# Side-chain substitutions in a minibinder against UPF0235 protein IPN45_01410

The target is UPF0235 protein IPN45_01410, from Actinomycetota.

Target sequence: MRVSVRVRPAASRTRVGGSYGDGDQRSLVVAVTARAVDGAATEAVLVAVADAFGVRRREVDLVSGATHRTKVLEVDIDPPRGAARLAALLAV

Starting minibinder: SLSFAEKLEIKFLEIGKKYLGKNSEAFEKIVKRMAKKIEENPGQSEKYFLIAMNKISRLLNKLIKQGFSKKKADKLEDAAFDAFDELE

Folding the sequences together gives this model.
């Protein structure tokens, strides 16, 4: 499933939850302690999202946004389970 | 000594002045309400911060449709998120 995320780098702790964005599409808010938004922060984001969805790291891939704070990820997860989990995370 | 809400308000008003200049009145209203809600609700700062950031996002999208720079709007968003995370 495709998941749009809004990255908060250099946060005091890793957190996944809350929604951000205008209109019909909202991004999942992902805070990571990594300081840069380039490649160094990307790995931290993928790990945090894998943990939040209860999947392995290899089941989360970057689709776009390698150098941007808004990223699109692919999460390899059973679709009903993934949708329910995403809805819960967005509601935080 | 300033509270977390007061420090956050000052920083956000500086960000608004820097990126919006004289177009900052609507932004400042959002910030002042955010600070009031955070002060009144200890332990819920992130909730009211994200509510405010979503209002700011809608304001910025409206301004972009009116010709405001998307690059400046993106920088304002980044600065506002960074300010909250730095002060928290």
């Amino acid at each position: 499933m495709r998941v749009s995320v809004r990255v908060r780098p250099a946060a005091s702790r890793t957190r996944v939850g809350g929604s951000y964005g205008d209109g019909d599409q909202r991004s999942l808010v992902v805070a990571v302690t990594a300081r840069a938004v380039d490649g160094a922060a990307t790995e931290a984001v993928l790990v945090a999202v894998a943990d939040a969805f209860g999947v392995r790291r290899r089941e989360v891939d970057l689709v776009s946004g390698a150098t941007h704070r808004t990223k699109v990820l692919e999460v390899d997860i059973d679709p009903p389970r993934g949708a329910a989990r995403l809805a819960a995370l967005l509601a935080v | 000594s300033l509270s977390f809400a007061e420090k956050l308000e000052i920083k956000f008003l500086e960000i608004g002045k820097k990126y919006l200049g004289k177009n900052s009145e609507a932004f400042e209203k959002i910030v002042k309400r955010m600070a009031k809600k955070i002060e009144e609700n200890p332990g819920q700062s992130e909730k009211y911060f994200l509510i405010a950031m979503n209002k700011i996002s809608r304001l910025l999208n409206k301004l972009i449709k009116q010709g405001f720079s998307k690059k400046k709007a993106d920088k304002l968003e980044d600065a506002a998120f960074d300010a909250f995370d730095e002060l928290e």

All structures here, and all verdicts on whether binding improves, weakens or holds steady, come from computation rather than measurement.

## S57H

The first substitution puts histidine in place of S57, a helix 3 residue of the binder that rests against target Y20. The variant is a better predicted binder than the starting design and becomes the reference, the design on which new variants are built and against which they are compared.

H57 hydrogen-bonds to target Y20 and lies against both Y20 and G21, while binder R58 loses its contact with target D22. The imidazole ring probably helps by reaching farther than serine and offering a flat surface along with a polar group.

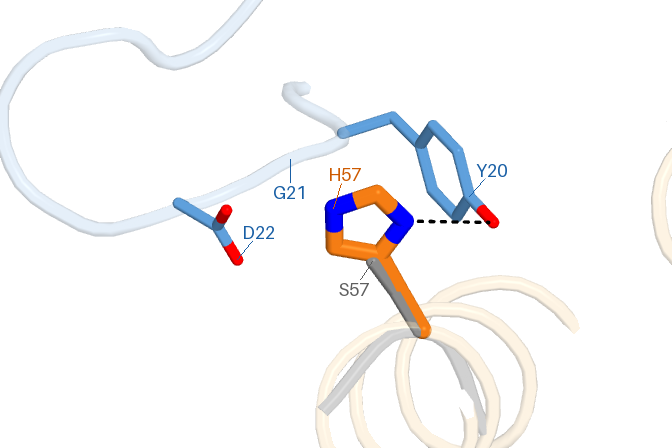
S57H with target Y20, G21 and D22, showing the old side chain in gray, the new one in orange and target residues in blue. Throughout, dashed lines are the polar contacts of just the one model drawn; a bond that most other predictions lack is treated as absent in the text.

## F84Q

Binder F84, on helix 4, only grazes target R8 in the reference. Changing it to glutamine gives a poorer predicted binder, so F84 stays.

Q84 has the same marginal contact with R8, which leaves the result unexplained by the contacts. One possibility is that the aromatic ring supports the packing of neighboring binder side chains.

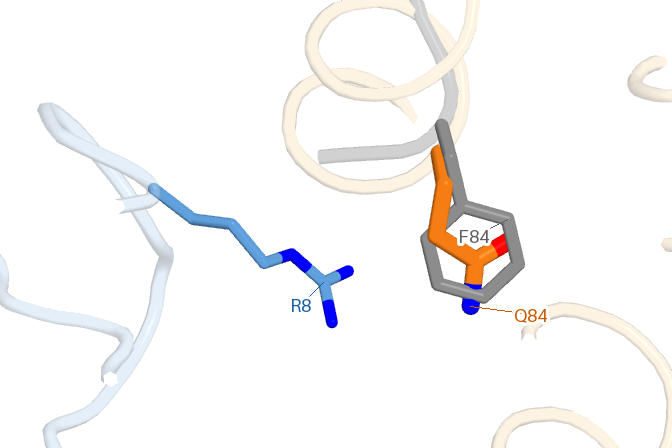
F84Q beside target R8.

## D85N

On binder helix 4, D85 forms salt bridges with target R8 and R15 and touches A11. Asparagine keeps roughly the same shape without the charge. This variant comes out as a poorer predicted binder and is set aside.

N85 hydrogen-bonds to target R8 and the backbone of P9, and sits against A10 and A11. Elsewhere, binder F84 settles against target R8, and binder E88 gains a salt bridge to R8 and a hydrogen bond to target S12. The lost charge may outweigh these additions; a longer list of contacts need not mean a better design.

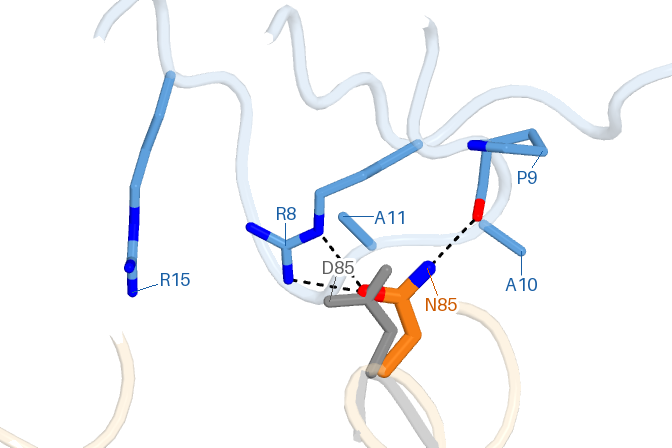
D85N with target R8, P9, A10, A11 and R15.

## N54G

Binder N54, on helix 3, hydrogen-bonds to the backbone of target S19 and G21 and leans on Y20 between them. Glycine removes its side chain altogether. The result is a far poorer predicted binder, and N54 is retained.

The variant cannot be placed reliably on the target, so there are no new contacts to interpret. Hydrogen bonds to a backbone demand a particular geometry, and the amide probably helps fix the binder's position. Glycine also tends to destabilize helices, which could add to the cost.

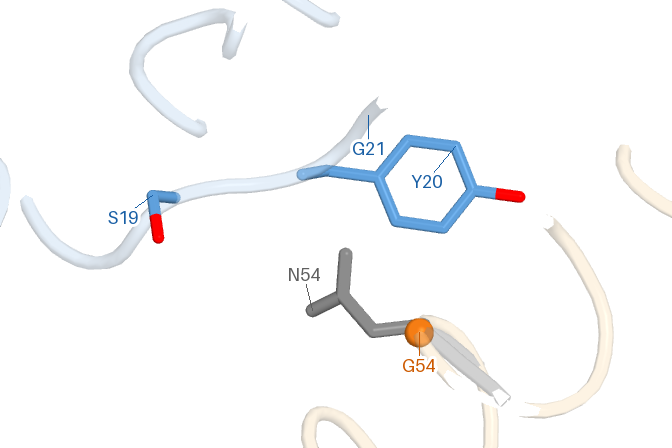
N54G laid onto the reference pose, with target S19, Y20 and G21.

## E46V

Here valine replaces binder E46, a helix 3 glutamate that forms salt bridges with target R8 and R15. Predicted binding is much poorer, and the reference is unchanged.

V46 scarcely reaches either arginine, and binder D85 also loses its salt bridge to target R15. New contacts appear between binder L50 and target V29, and from binder F84 and D85 to target R8. They apparently cannot make up for putting a short, nonpolar side chain where a carboxylate met the target's positive charges.

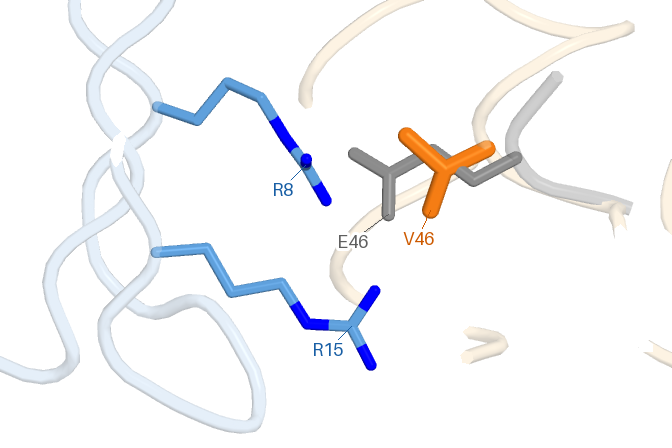
E46V with target R8 and R15.

## F81W

From helix 4, binder F81 lies against target R6, R8 and Y20. Tryptophan offers a larger aromatic surface in the same place. It makes a far poorer predicted binder, so phenylalanine remains.

W81 touches those same target residues. Binder L50 gains contact with target V29 and binder F84 with target R8, while the salt bridge from binder D85 to target R15 disappears. These changes do not clearly account for so large a drop. The bulkier indole may simply fit less comfortably in a space that suits a phenyl ring.

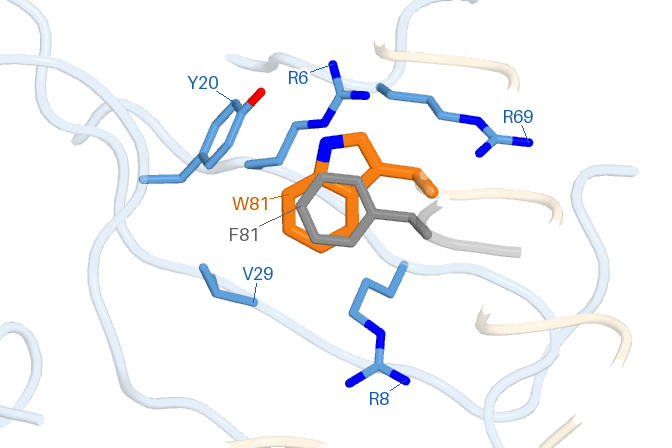
F81W among target R6, R8, Y20, V29 and R69.

## S45A

Binder S45, on helix 3, has no persistent contact with the target. With alanine there, predicted binding is about the same, and the substitution is not carried forward.

A45 does not engage the target either. Although the position is next to binder E46 in sequence, adjacent helix residues point in different directions, and this hydroxyl seems to matter little.

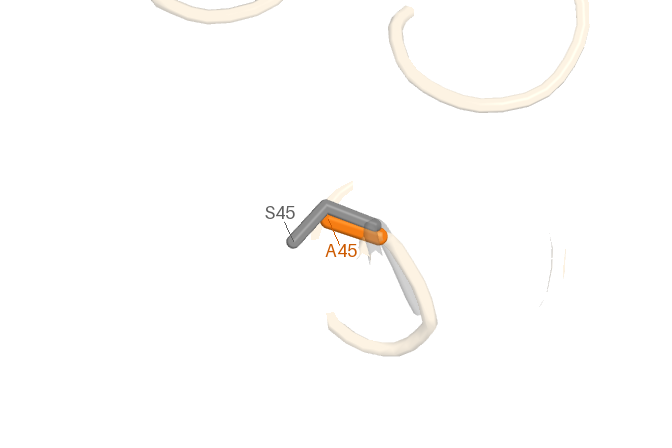
S45A, with no target residue near enough to be drawn.

## E77V

Binder E77, on helix 4, hydrogen-bonds to target Y20, and the substitution exchanges it for valine. This yields a better predicted binder, so the reference now carries S57H and E77V.

V77 makes nonpolar contact with Y20. The hydrogen bond from binder H57 to that tyrosine is lost, as is the salt bridge from binder D85 to target R15. A plausible reading is that a compact hydrophobic neighbor suits the tyrosine ring better than a carboxylate, which is costly to strip of water. Compare binder position 46, where the same exchange removed an acid paired with target arginines.

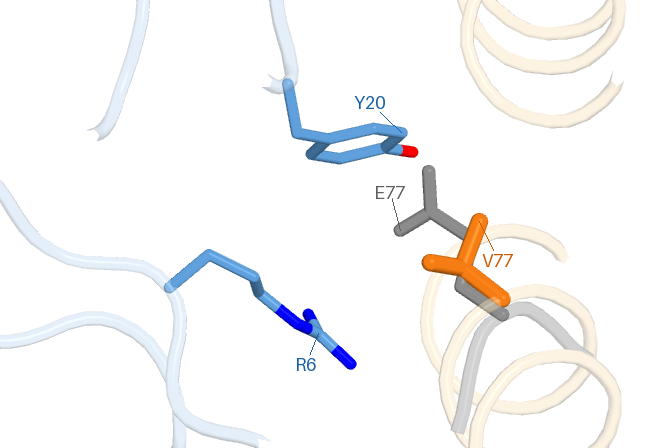
E77V with target R6 and Y20.

## D85N alongside V77

In the updated reference, binder D85 has a salt bridge to target R8 and touches A11. Asparagine is tried in this background. Once more the variant is a poorer predicted binder, and it is dropped.

N85 hydrogen-bonds to target R8 and the P9 backbone and keeps the A11 contact. Binder F84 comes against R8, and binder E88 switches its salt bridge from target R15 to R8. Since D85 no longer pairs with R15 in this reference, losing that particular pairing cannot explain why asparagine fares badly in both backgrounds.

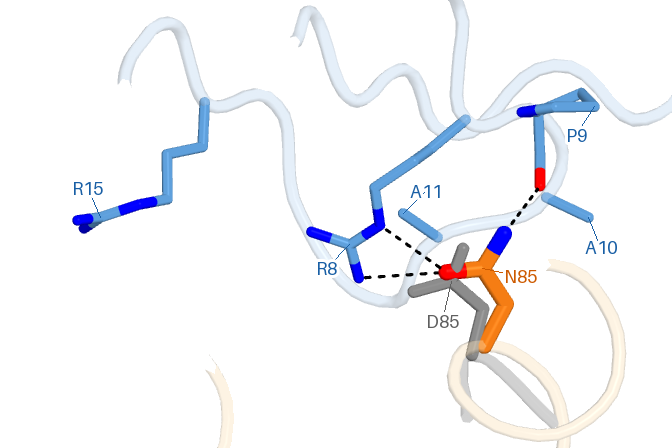
D85N in the V77 background, with target R8, P9, A10, A11 and R15.

## S24K

Lysine replaces S24, a residue on binder helix 2 that makes no lasting contact with the target. The variant is neither a better nor a poorer predicted binder to any clear degree, and the reference keeps serine.

K24 also finds no regular partner on the target. The added positive charge presumably sits too far from the interface arginines to matter.

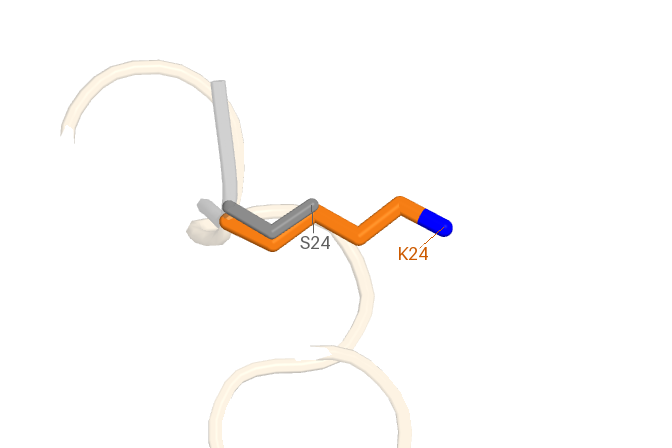
S24K, with no target residue within drawing range.

## D85S

Binder D85, still paired with target R8 and touching A11, now becomes serine, which is small, neutral and polar. The outcome is a better predicted binder, and D85S joins S57H and E77V in the reference.

S85 hydrogen-bonds to target R8 and the P9 backbone and nestles against A10. Binder L50 gains contact with target V29, binder F84 meets target R8, and binder E88 moves its salt bridge from target R15 to R8.

Asparagine produced much the same network with the opposite outcome, so neither these contacts nor the removal of charge is a sufficient explanation. Serine's smaller size may let it approach the target's P9 to A11 loop with less strain, enough to repay the lost salt bridge.

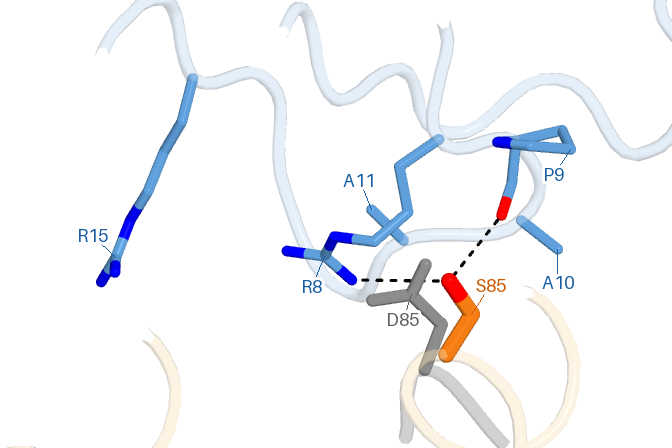
D85S with target R8, P9, A10, A11 and R15.

## E88F

E88 sits in the loop at the binder's C terminus, where it forms a salt bridge with target R8 and lies against S12, hydrogen-bonding to its side chain and backbone. Substituting phenylalanine produces a far poorer predicted binder, and E88 is kept.

F88 has no consistent contact with the target, and the binder shifts its pose. Binder D78 gains a salt bridge to target R69, while binder H57 loses its packing against target D22. The glutamate probably tethers this end of the binder through polar interactions that a phenyl ring cannot supply.

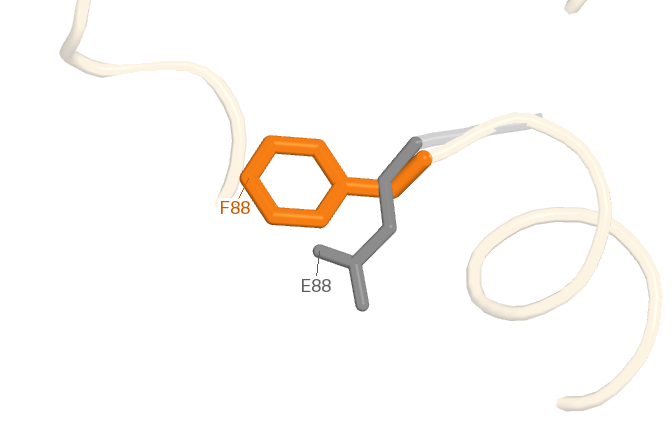
E88F with the reference binder laid onto the variant's pose and no target residue close enough to be drawn.

## F49S

Binder F49, on helix 3, makes only glancing contact with target R8 and is changed to serine. The variant is a much poorer predicted binder and is not adopted.

No dependable bound arrangement emerges for it, and the faint R8 contact hardly explains that. F49 may instead support the binder's own hydrophobic packing, holding the interface helices in position. Little contact with the target does not guarantee that a residue is free to change.

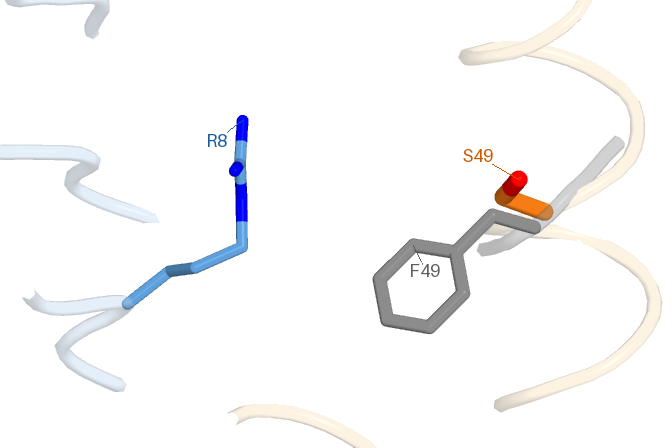
F49S laid onto the reference pose, with target R8.

## H57Q

In the current reference, binder H57 hydrogen-bonds to target Y20 and D22 and lies along Y20, G21 and D22. Glutamine has similar reach and can also donate and accept hydrogen bonds. Predicted binding turns out far poorer, so histidine stays.

Q57 keeps the hydrogen bond and packing with Y20 but no longer engages G21 or D22. Binder D78 gains a salt bridge to target R69. The likely difference is that the rigid ring covers the target's strand and adjoining loop together, whereas the flexible amide holds only the tyrosine.

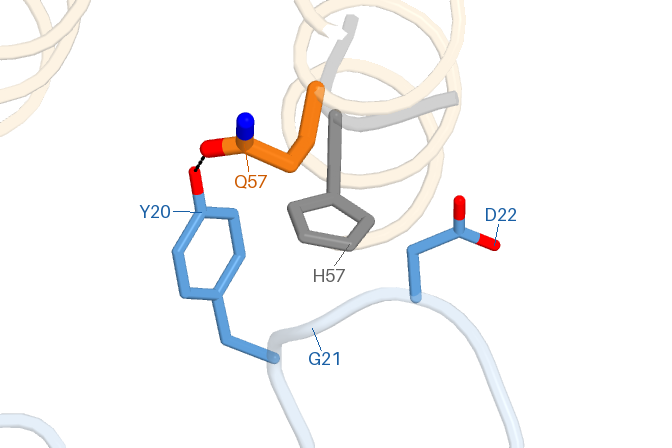
H57Q with target Y20, G21 and D22.

## F84Q alongside V77 and S85

Binder F84 now rests against target R8, and glutamine is tried in this setting. It gives a far poorer predicted binder, leaving the reference as it is.

Q84 hydrogen-bonds to R8, but that seems a weak replacement for an aromatic face against the arginine. The penalty is larger than for the earlier F84Q variant, consistent with the ring having taken on a direct interface role in addition to any structural one.

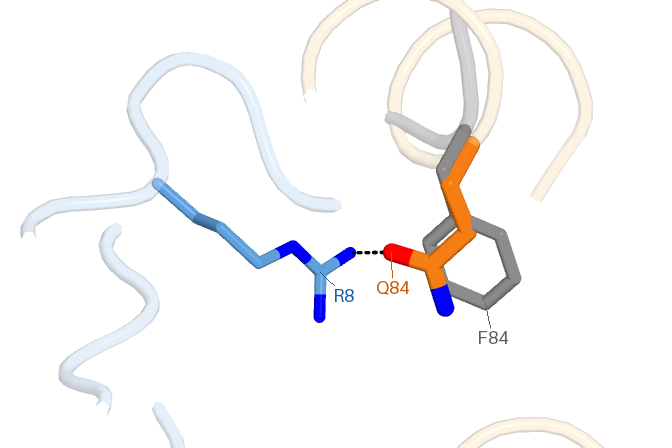
F84Q in the V77 and S85 background, with target R8.

## H57I

Isoleucine, branched and hydrophobic, replaces binder H57, which spans target Y20, G21 and D22 and hydrogen-bonds to Y20 and D22. This variant is a far poorer predicted binder, and H57 is retained.

Its placement on the target is too uncertain for contacts to be read. The isoleucine side chain cannot hydrogen-bond and has no flat face. Taken with serine and glutamine, it suggests that this position benefits from histidine's combination of ring shape and polarity.

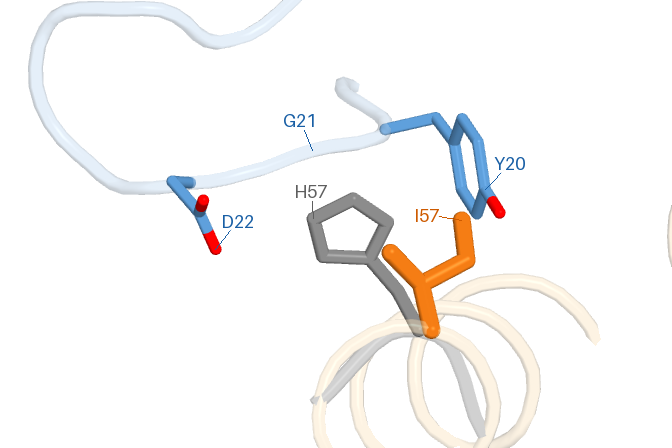
H57I laid onto the reference pose, with target Y20, G21 and D22.

## The resulting design and what the target wants

The best design overall carries S57H, E77V and D85S. It is a far better predicted binder than the start, and its interface is modelled with confidence.

Final minibinder: SLSFAEKLEIKFLEIGKKYLGKNSEAFEKIVKRMAKKIEENPGQSEKYFLIAMNKIHRLLNKLIKQGFSKKKADKLVDAAFDAFSELE

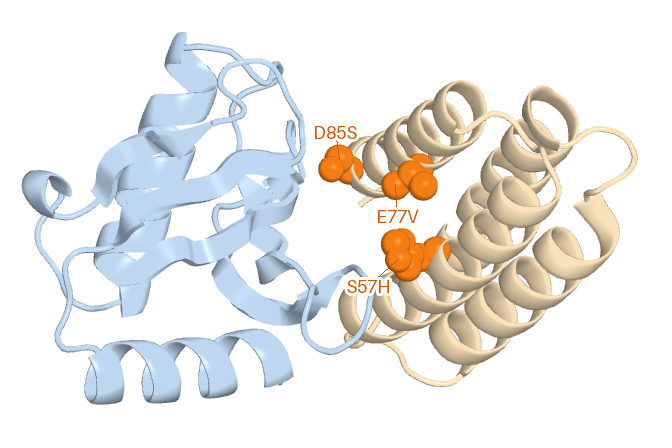
The whole final complex, with the target in pale blue, the binder in pale orange and the side chains that differ from the start as orange spheres.

The predictions favor a binder that surrounds target Y20 with nonpolar surface, supplied by binder M53, V77 and F81, and meets the adjoining backbone and loop with polar groups. That means an asparagine at binder position 54 for the backbone of target S19 and G21, and a histidine at 57 to span target Y20 through D22.

Around target R8, they favor a mix of acids and aromatic rings. Binder E46 pairs with target R8 and R15, binder E88 links target R8 and S12, and binder F81 and F84 lie against R8. At binder position 85, beside target P9 and A10, a small hydroxyl side chain is preferred to aspartate or asparagine. The final model also pairs binder D78 with target R6, D82 with target R69 and N61 with target D22, and sets L50 against target G18 and V29, though these positions, like M53, were never varied.

On the binder, the predictions argue against hydrophobic replacements for E46 or E88, glycine at 54, tryptophan at 81, glutamine or isoleucine at 57, and polar replacements for F49 or F84, even where those rings seem hardly to reach the target.